# Changing a nanobody's interface with a DUF5615 protein

The target is a DUF5615 domain-containing protein from Hyphomicrobiales.

Target sequence: MNFLLDAGVPISVGRTLQEHNHSVIFYPEVLPEKATDLHVCETALRNDAILVAIDGDMRRIANRFGNNPRFDKLSLLHFGCNEALAAKRLTQAMALIEAEWAFKLEKASRRLWFEVTGQYFKTVR

Starting nanobody, numbered sequentially along the chain: QLQLVESGGGLVQAGGSMRLSCAASRNINRYIVGWHRQAPGKQRELVAKIALNITNYADSVKGRFTISRDNTKNTVYLQMNSLKVEDTAVYYCAAYNSLDDEEYWGQGTQVTVSS

Modelled complex:
Amino acid sequence: MNFLLDAGVPISVGRTLQEHNHSVIFYPEVLPEKATDLHVCETALRNDAILVAIDGDMRRIANRFGNNPRFDKLSLLHFGCNEALAAKRLTQAMALIEAEWAFKLEKASRRLWFEVTGQYFKTVR
Amino acid sequence: QLQLVESGGGLVQAGGSMRLSCAASRNINRYIVGWHRQAPGKQRELVAKIALNITNYADSVKGRFTISRDNTKNTVYLQMNSLKVEDTAVYYCAAYNSLDDEEYWGQGTQVTVSS
């Protein structure tokens, strides 16, 4: 799996993904300093990458990206938990995230849309 | 231990083309892979880099050079077109990953552009 990490995502989250044999890139290392959210999302789509975010709540993320037909195939992994717990919660969710990705790969119209909180995991199909 | 081996360098006339290859000993998907060059008496400079399918170029080569990747061969390419004498340098392949503070370099390949 290819993960494109937002600037605010902890290094520990990136390391956890890499330890599970996934490709991990922080977008500031490869995009211009003034890259817009549009550029980041287009980059994720072009690379069949999962955008990883931790800031804001899932409702804000869904309104920003999920209601735009341009990004209806964008895959997202969002952390709605404390940054100190994000890597631990990710480890607990990793098998389910990989299963959701396998489900996404069965059809080109699908995307991964996954939320990790302190108390639950949620997927939107 | 990631090993990088550059190839494809040599002599070429100005206005000509050349393709460099950087073969990696294992999968490179988690790395930012870059081509750097060092001309005699100058500091090493970044020429181009690729991560996934995201590319960046130095202004001096933009429009003339193209970086690409073949994941099935663990290889990164630099296609150099419209070569100038000023492009004469040793070209190095490098791979780095900031998550693990990893940095690997090849031995370099000489590119010489004659007038």

All structures and outcomes here are computed predictions, plausible but not verified by measurement.

## The CDR1 loop

Step 1, R30G, leaves predicted binding about the same. The binder's Arg30 rests against Gln18 in a target helix, whereas glycine only grazes the strand at target Ser23, Val24 and Ile25. The neighboring binder Asn29 gains hydrogen bonds to target Asn2 and Ser23, while CDR3 loses hydrogen bonds to target Gln18 and Arg15. These shifts may cancel out. The starting design is kept.

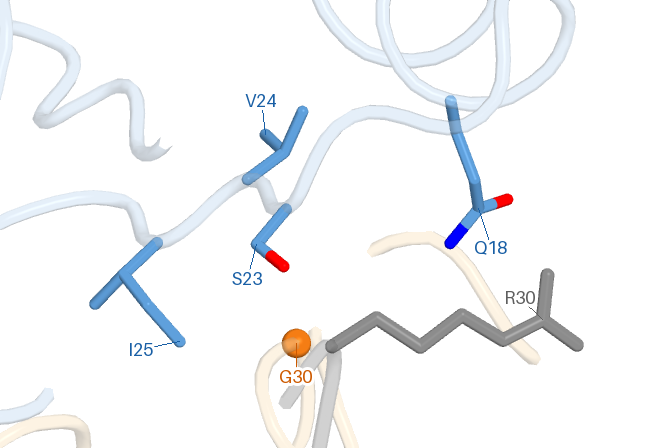
R30G near target Gln18, Ser23, Val24 and Ile25, with the old side chain in gray, the new residue in orange and the target's residues in blue. In every panel, a dashed line is a polar contact in that particular model; the text goes by what most predictions agree on, which may be fewer bonds.

Step 2 makes N29D/I32G, and the variant is predicted to bind far more weakly. It cannot be placed reliably on the target, so only the old contacts offer clues. Glycine removes the hydrophobic side chain that binder Ile32 sets against target Glu29 and Val30, and aspartate adds a charge where binder Asn29 brushes target Ser23. Either could be responsible, and neither is kept.

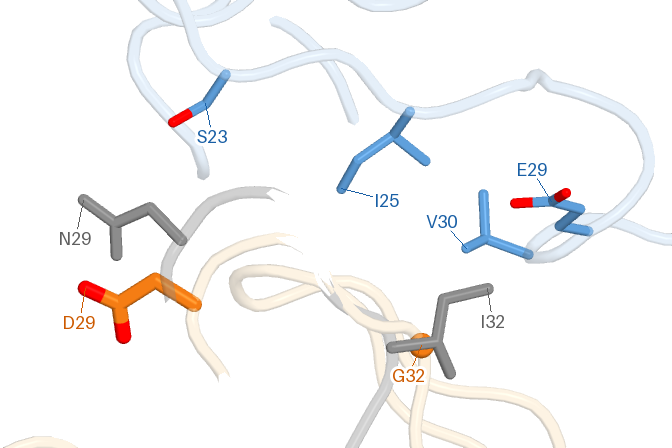
N29D/I32G with target Ser23, Ile25, Glu29 and Val30.

## The target's strands and Glu29

In step 3, L52F/Y96K is predicted to improve binding. In CDR2, Leu52 touches target Asn2 and Ile25, and the broader phenylalanine also reaches Phe3, Ser23 and Asn47. In CDR3, Tyr96 has no lasting partner, but lysine forms a salt bridge with target Glu29. Elsewhere, binder Asn29 gains hydrogen bonds to target Asn2 and Ser23, while binder Leu99 loses contact with target Val24 and its backbone hydrogen bond to Arg15. Fuller coverage of the strands and the charge pairing could each help, though this step cannot separate them. Both changes enter the best design so far.

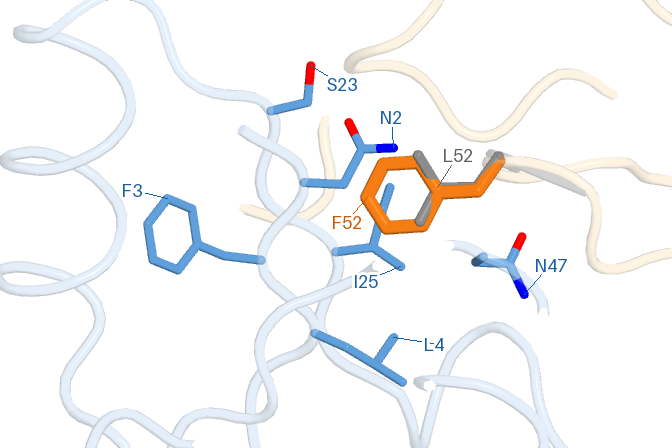
L52F among target Asn2, Phe3, Leu4, Ser23, Ile25 and Asn47.

With Y31L in step 4, the nanobody is predicted to bind more weakly. Its Tyr31 only skims target Ile25, and leucine makes no consistent contact. Nearby, binder Arg30 picks up target Asn21, but binder Asn29 loses its hydrogen bonds to target Asn2 and Ser23. The tyrosine may therefore act indirectly, by holding CDR1 in a useful shape. It stays.

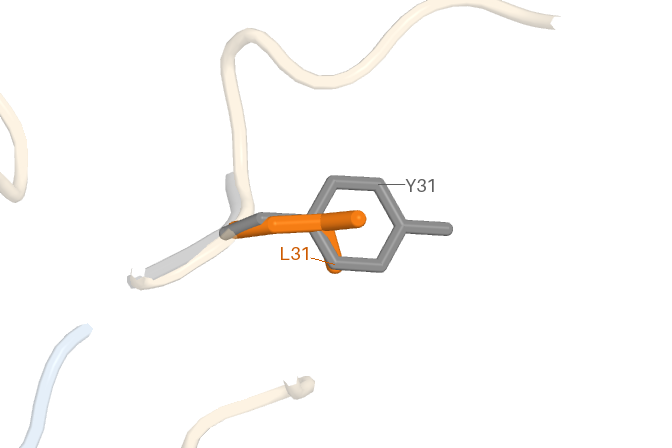
Y31L, with no target residue close enough to be drawn.

Step 5, N29P/K96F, is predicted to impair binding severely. No dependable bound arrangement emerges. Proline lacks the side-chain amide with which binder Asn29 bonds to target Asn2 and Ser23, and it constrains the backbone. Phenylalanine cannot reproduce the salt bridge from binder Lys96 to target Glu29. Either loss could matter, and the pair is dropped.

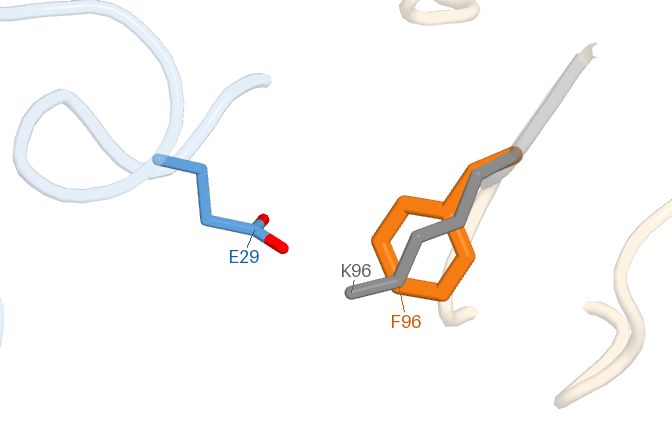
K96F beside target Glu29, with the variant laid onto the earlier design's pose.

Step 6 tries F52N alone, and predicted binding is much weaker. The variant's position on the target is uncertain. A small polar amide probably cannot replace the ring that spans target Asn2, Phe3, Ser23, Ile25 and Asn47. Although several of those residues are polar, the patch seems to favor a broad surface lying across it. The binder retains Phe52.

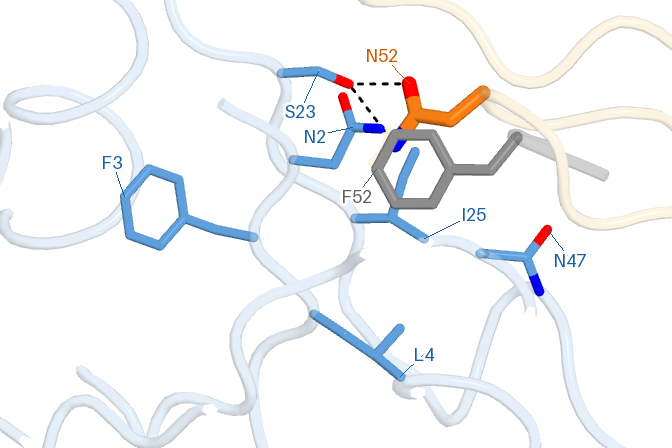
F52N with target Asn2, Phe3, Leu4, Ser23, Ile25 and Asn47.

## The target's Gln18 helix and the adjoining loop

The N97M variant of step 7 is predicted to bind more tightly. Binder Asn97 hydrogen-bonds to target Gln18, whereas methionine lies against it. Gln18 still has polar partners, since its backbone now bonds to binder Arg30 and it gains a bond from the backbone of binder Ser98. Binder Leu99 shifts its packing from target Arg15 and Gln18 to Ile11. A flexible nonpolar side chain may let the loops settle better around this helix. Met97 joins the best design so far.

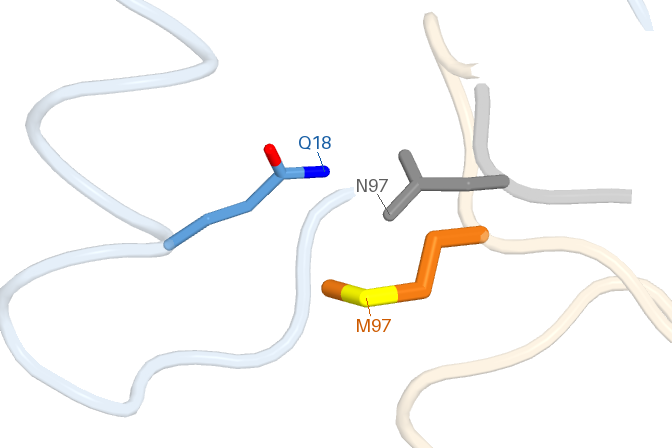
N97M beside target Gln18.

Step 8 introduces R30T/M97Y, which is predicted to impair binding greatly. Threonine keeps binder Arg30's contact with target Ser23, but loses the contact with Asn21 and the bond to the Gln18 backbone. Tyrosine at binder position 97 does not maintain methionine's contact with target Gln18. Both changes thus withdraw from the same helix residue, a plausible cause of the decline. Neither is carried forward.

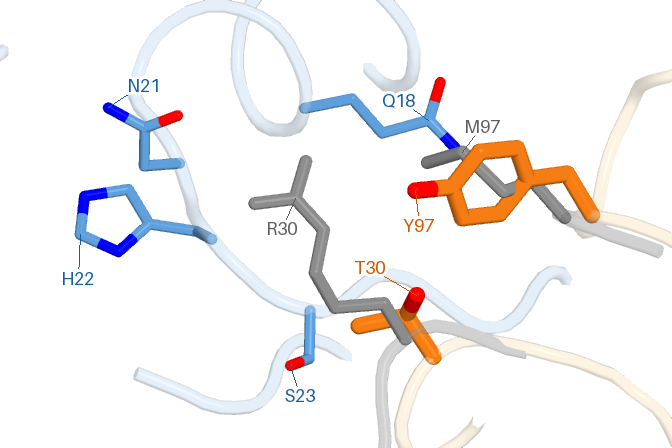
R30T/M97Y with target Gln18, Asn21, His22 and Ser23.

For R30H/K96H/D100Y in step 9, the prediction is tighter binding. Binder His30 gives up arginine's bond to the target Gln18 backbone, but hydrogen-bonds to Asn21 and Ser23 and sits against His22 and Ser23. A compact ring that can donate and accept hydrogen bonds seems suited to this polar junction of loop and strand.

Binder His96 holds target Glu29 by a hydrogen bond in place of the salt bridge. Binder Asp100, which by now forms a salt bridge with target Arg15, becomes a tyrosine lying against Arg15 and Gln18. In CDR1, Asn29 adds a backbone hydrogen bond to target Ser23, and Ile32 reaches target Ile25. The salt bridges appear replaceable, though no single change can take the credit. All three changes pass into the best design so far.

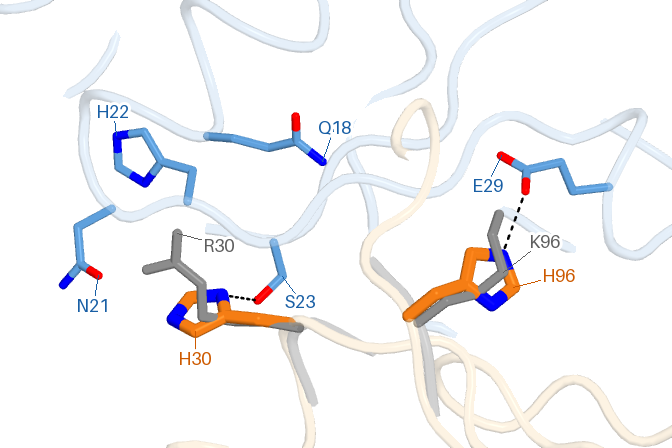
R30H/K96H with target Gln18, Asn21, His22, Ser23 and Glu29.

Step 10, H30G/L99V, is predicted to bind more weakly. Glycine loses histidine's hydrogen bonds to target Asn21 and Ser23 and scarcely meets the strand. Valine keeps leucine's contacts with target Ile11, Gly14 and Phe26 and also leans on Arg15 and Gln18, but lacks the backbone hydrogen bond to Glu29. Binder Ser98 and Tyr100 lose their hold on target Gln18. Glycine at binder position 30 is neutral in step 1, so the cost here may reflect histidine contributing more than arginine, the shorter valine, or both. The variant is set aside.

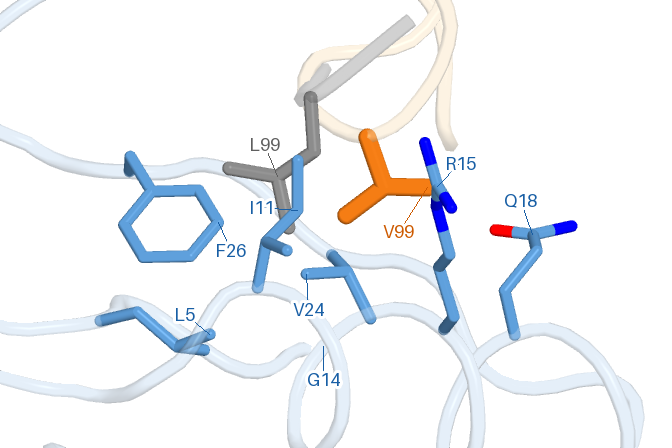
L99V among target Leu5, Ile11, Gly14, Arg15, Gln18, Val24 and Phe26.

In step 11, H30Q/S98R/L99I is predicted to impair binding sharply. Binder Gln30 bonds to target Gln18 and the His22 backbone instead of Asn21 and Ser23. Binder Arg98 touches target Ile11, Phe26 and Glu29, but forms no salt bridge and forfeits serine's hydrogen bonds to Gln18, Glu29 and the Phe26 backbone. Binder Ile99 loses leucine's contacts with target Ile11 and Phe26. The bulky arginine may be displacing its neighbor from that hydrophobic patch, although the changes are not isolated. None is kept.

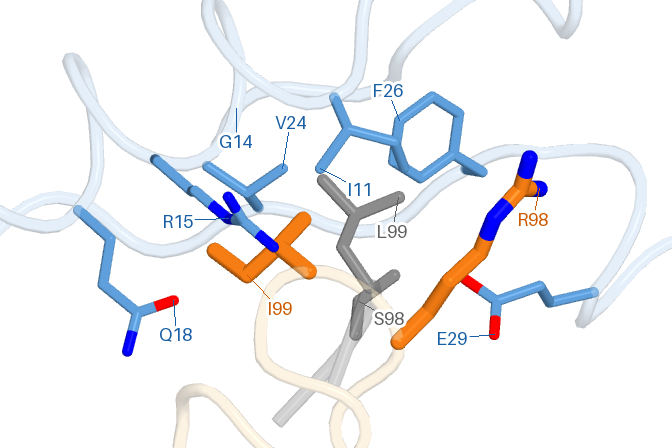
S98R/L99I with target Ile11, Gly14, Arg15, Gln18, Val24, Phe26 and Glu29.

## Target Asn2, Ser23 and Ile25

Step 12 makes N29T and is predicted to weaken binding. Binder Asn29 hydrogen-bonds to target Asn2 and Ser23, with its backbone also engaging Ser23. Threonine only brushes Ser23, and binder Ile32 slips off target Val30. The branched side chain, with its hydroxyl close to the backbone, probably cannot bridge the strands as the amide does. Asn29 stays.

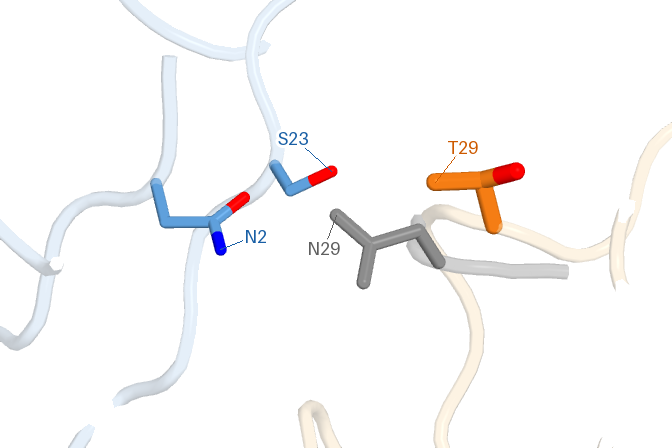
N29T beside target Asn2 and Ser23.

N29S, in step 13, is also predicted to bind more weakly. Serine loses the same hydrogen bonds, and binder His30 loses its bond to target Asn21. Because serine is unbranched, threonine's branching is unlikely to be the whole explanation for step 12. Both results point to the reach and bonding geometry of asparagine, which is retained.

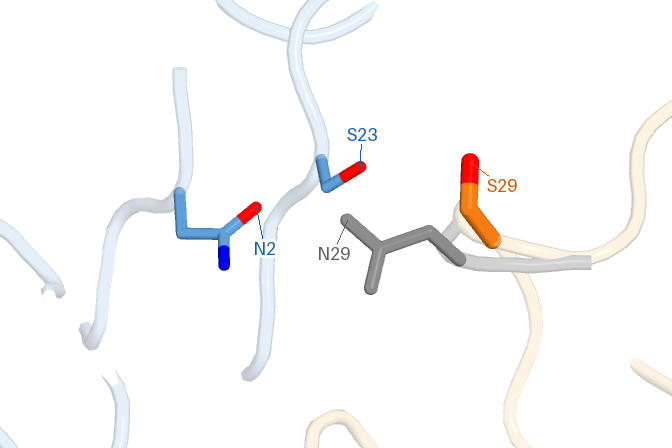
N29S beside target Asn2 and Ser23.

Step 14 combines I32H/F52I, and the design is predicted to bind far more weakly. Binder His32 bonds to the backbone of target Val24 but gives up isoleucine's packing against Ile25, Glu29 and Val30. Binder Ile52 reaches only target Asn2 and Ile25, like the original leucine. Binder Ile54 gains contact with target Ile25 and Asn47, while binder Ala51 loses Ile25 and binder Asn29 loses its side-chain hydrogen bonds. Poorer coverage of the strands is a likely cause, with each change's share unknown. Both are discarded.

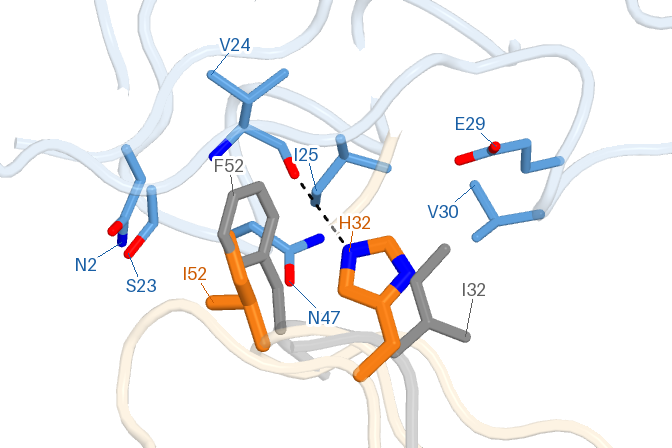
I32H/F52I with target Asn2, Ser23, Val24, Ile25, Glu29, Val30 and Asn47.

## Target Asn47, Phe26 and the Asn21 loop

A large loss of predicted binding follows N53R/L99I in step 15. The variant has no trustworthy placement, so its contacts cannot explain the result. Binder Asn53 bonds to target Asn47 through its backbone, which arginine could in principle also do. Binder Leu99 fits against target Ile11, Gly14 and Phe26, where isoleucine's different branching may be awkward. L99I also appears in step 11, but never alone, so its role is uncertain. The best design so far is unchanged.

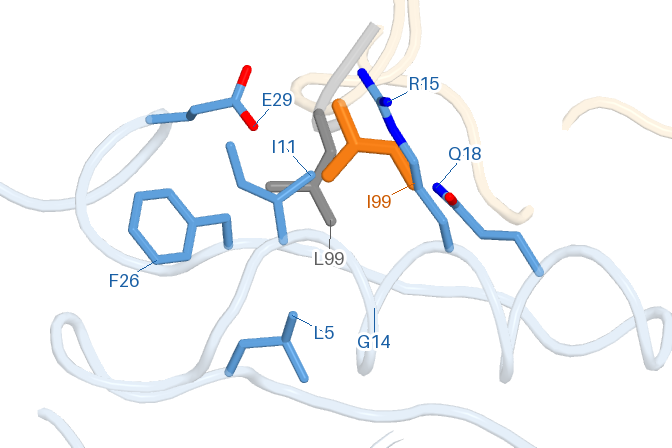
L99I near target Ile11, Gly14, Arg15, Gln18, Phe26 and Glu29, with the variant laid onto the earlier design's pose.

Step 16, H30Y/S98A, is predicted to impair binding heavily. Binder Tyr30 lies along target Asn21, His22 and Ser23 and bonds to the Asn21 backbone, but lacks histidine's bond to Ser23. Binder Ala98 keeps its backbone bond to target Gln18. Without the hydroxyl, it loses the bonds to target Glu29 and the Phe26 backbone, along with contact with Ile25. Binder Ile32, Leu99 and Tyr100 also shed contacts. The serine may help anchor CDR3, though the larger ring in CDR1 could contribute to the loss. Neither change is adopted.

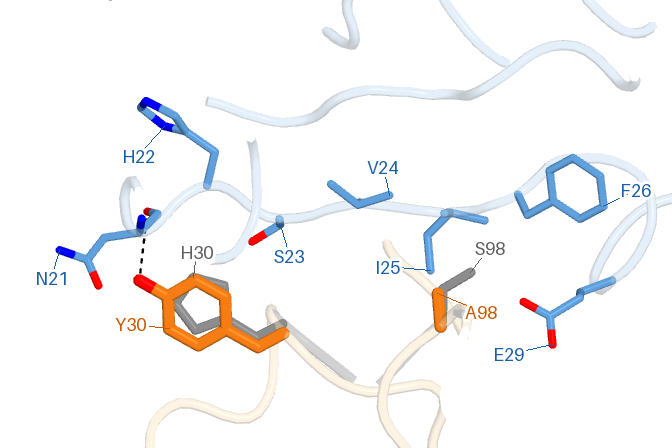
H30Y/S98A with target Asn21, His22, Ser23, Val24, Ile25, Phe26 and Glu29.

## The whole interface

The best design overall comes from step 9 and carries R30H/L52F/Y96H/N97M/D100Y. It is predicted to bind far more tightly than the starting nanobody, and its interface is modelled with confidence.

Final sequence: QLQLVESGGGLVQAGGSMRLSCAASRNINHYIVGWHRQAPGKQRELVAKIAFNITNYADSVKGRFTISRDNTKNTVYLQMNSLKVEDTAVYYCAAHMSLYDEEYWGQGTQVTVSS

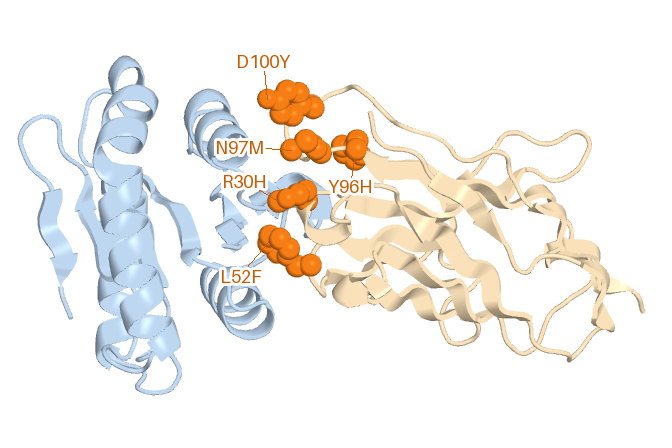
The final complex, with the target in pale blue, the binder in pale orange and the side chains that differ from the start as orange spheres.

Across the target's strands, the predictions favor an aromatic ring at binder position 52 and an asparagine at 29 that bridges target Asn2 and Ser23. Beside target Gln18, they favor a flexible, nonpolar methionine at 97. Single changes support these choices, as well as keeping binder Tyr31 despite its slight direct contact.

Evidence from combined changes is less certain. It favors binder His30 for hydrogen bonds to target Asn21 and Ser23, and hydrophobic binder Ile32 against target Ile25, Glu29 and Val30. In CDR3, it favors a polar partner for target Glu29 at 96, a small hydroxyl side chain at 98, leucine at 99 against target Ile11, Gly14 and Phe26, and tyrosine at 100 over target Arg15 and Gln18. Binder Lys49, Ala51, Asn53, Ile54 and Asn56 complete the interface, but none is tested alone.

The predictions argue against shortening Asn29 or making position 52 small and polar. More tentatively, they disfavor removing the hydrophobic side chain at 32, replacing Ser98 with arginine or alanine, and putting valine or isoleucine at 99. Overall, they favor close packing combined with well-placed hydrogen bonds, even where salt bridges are given up.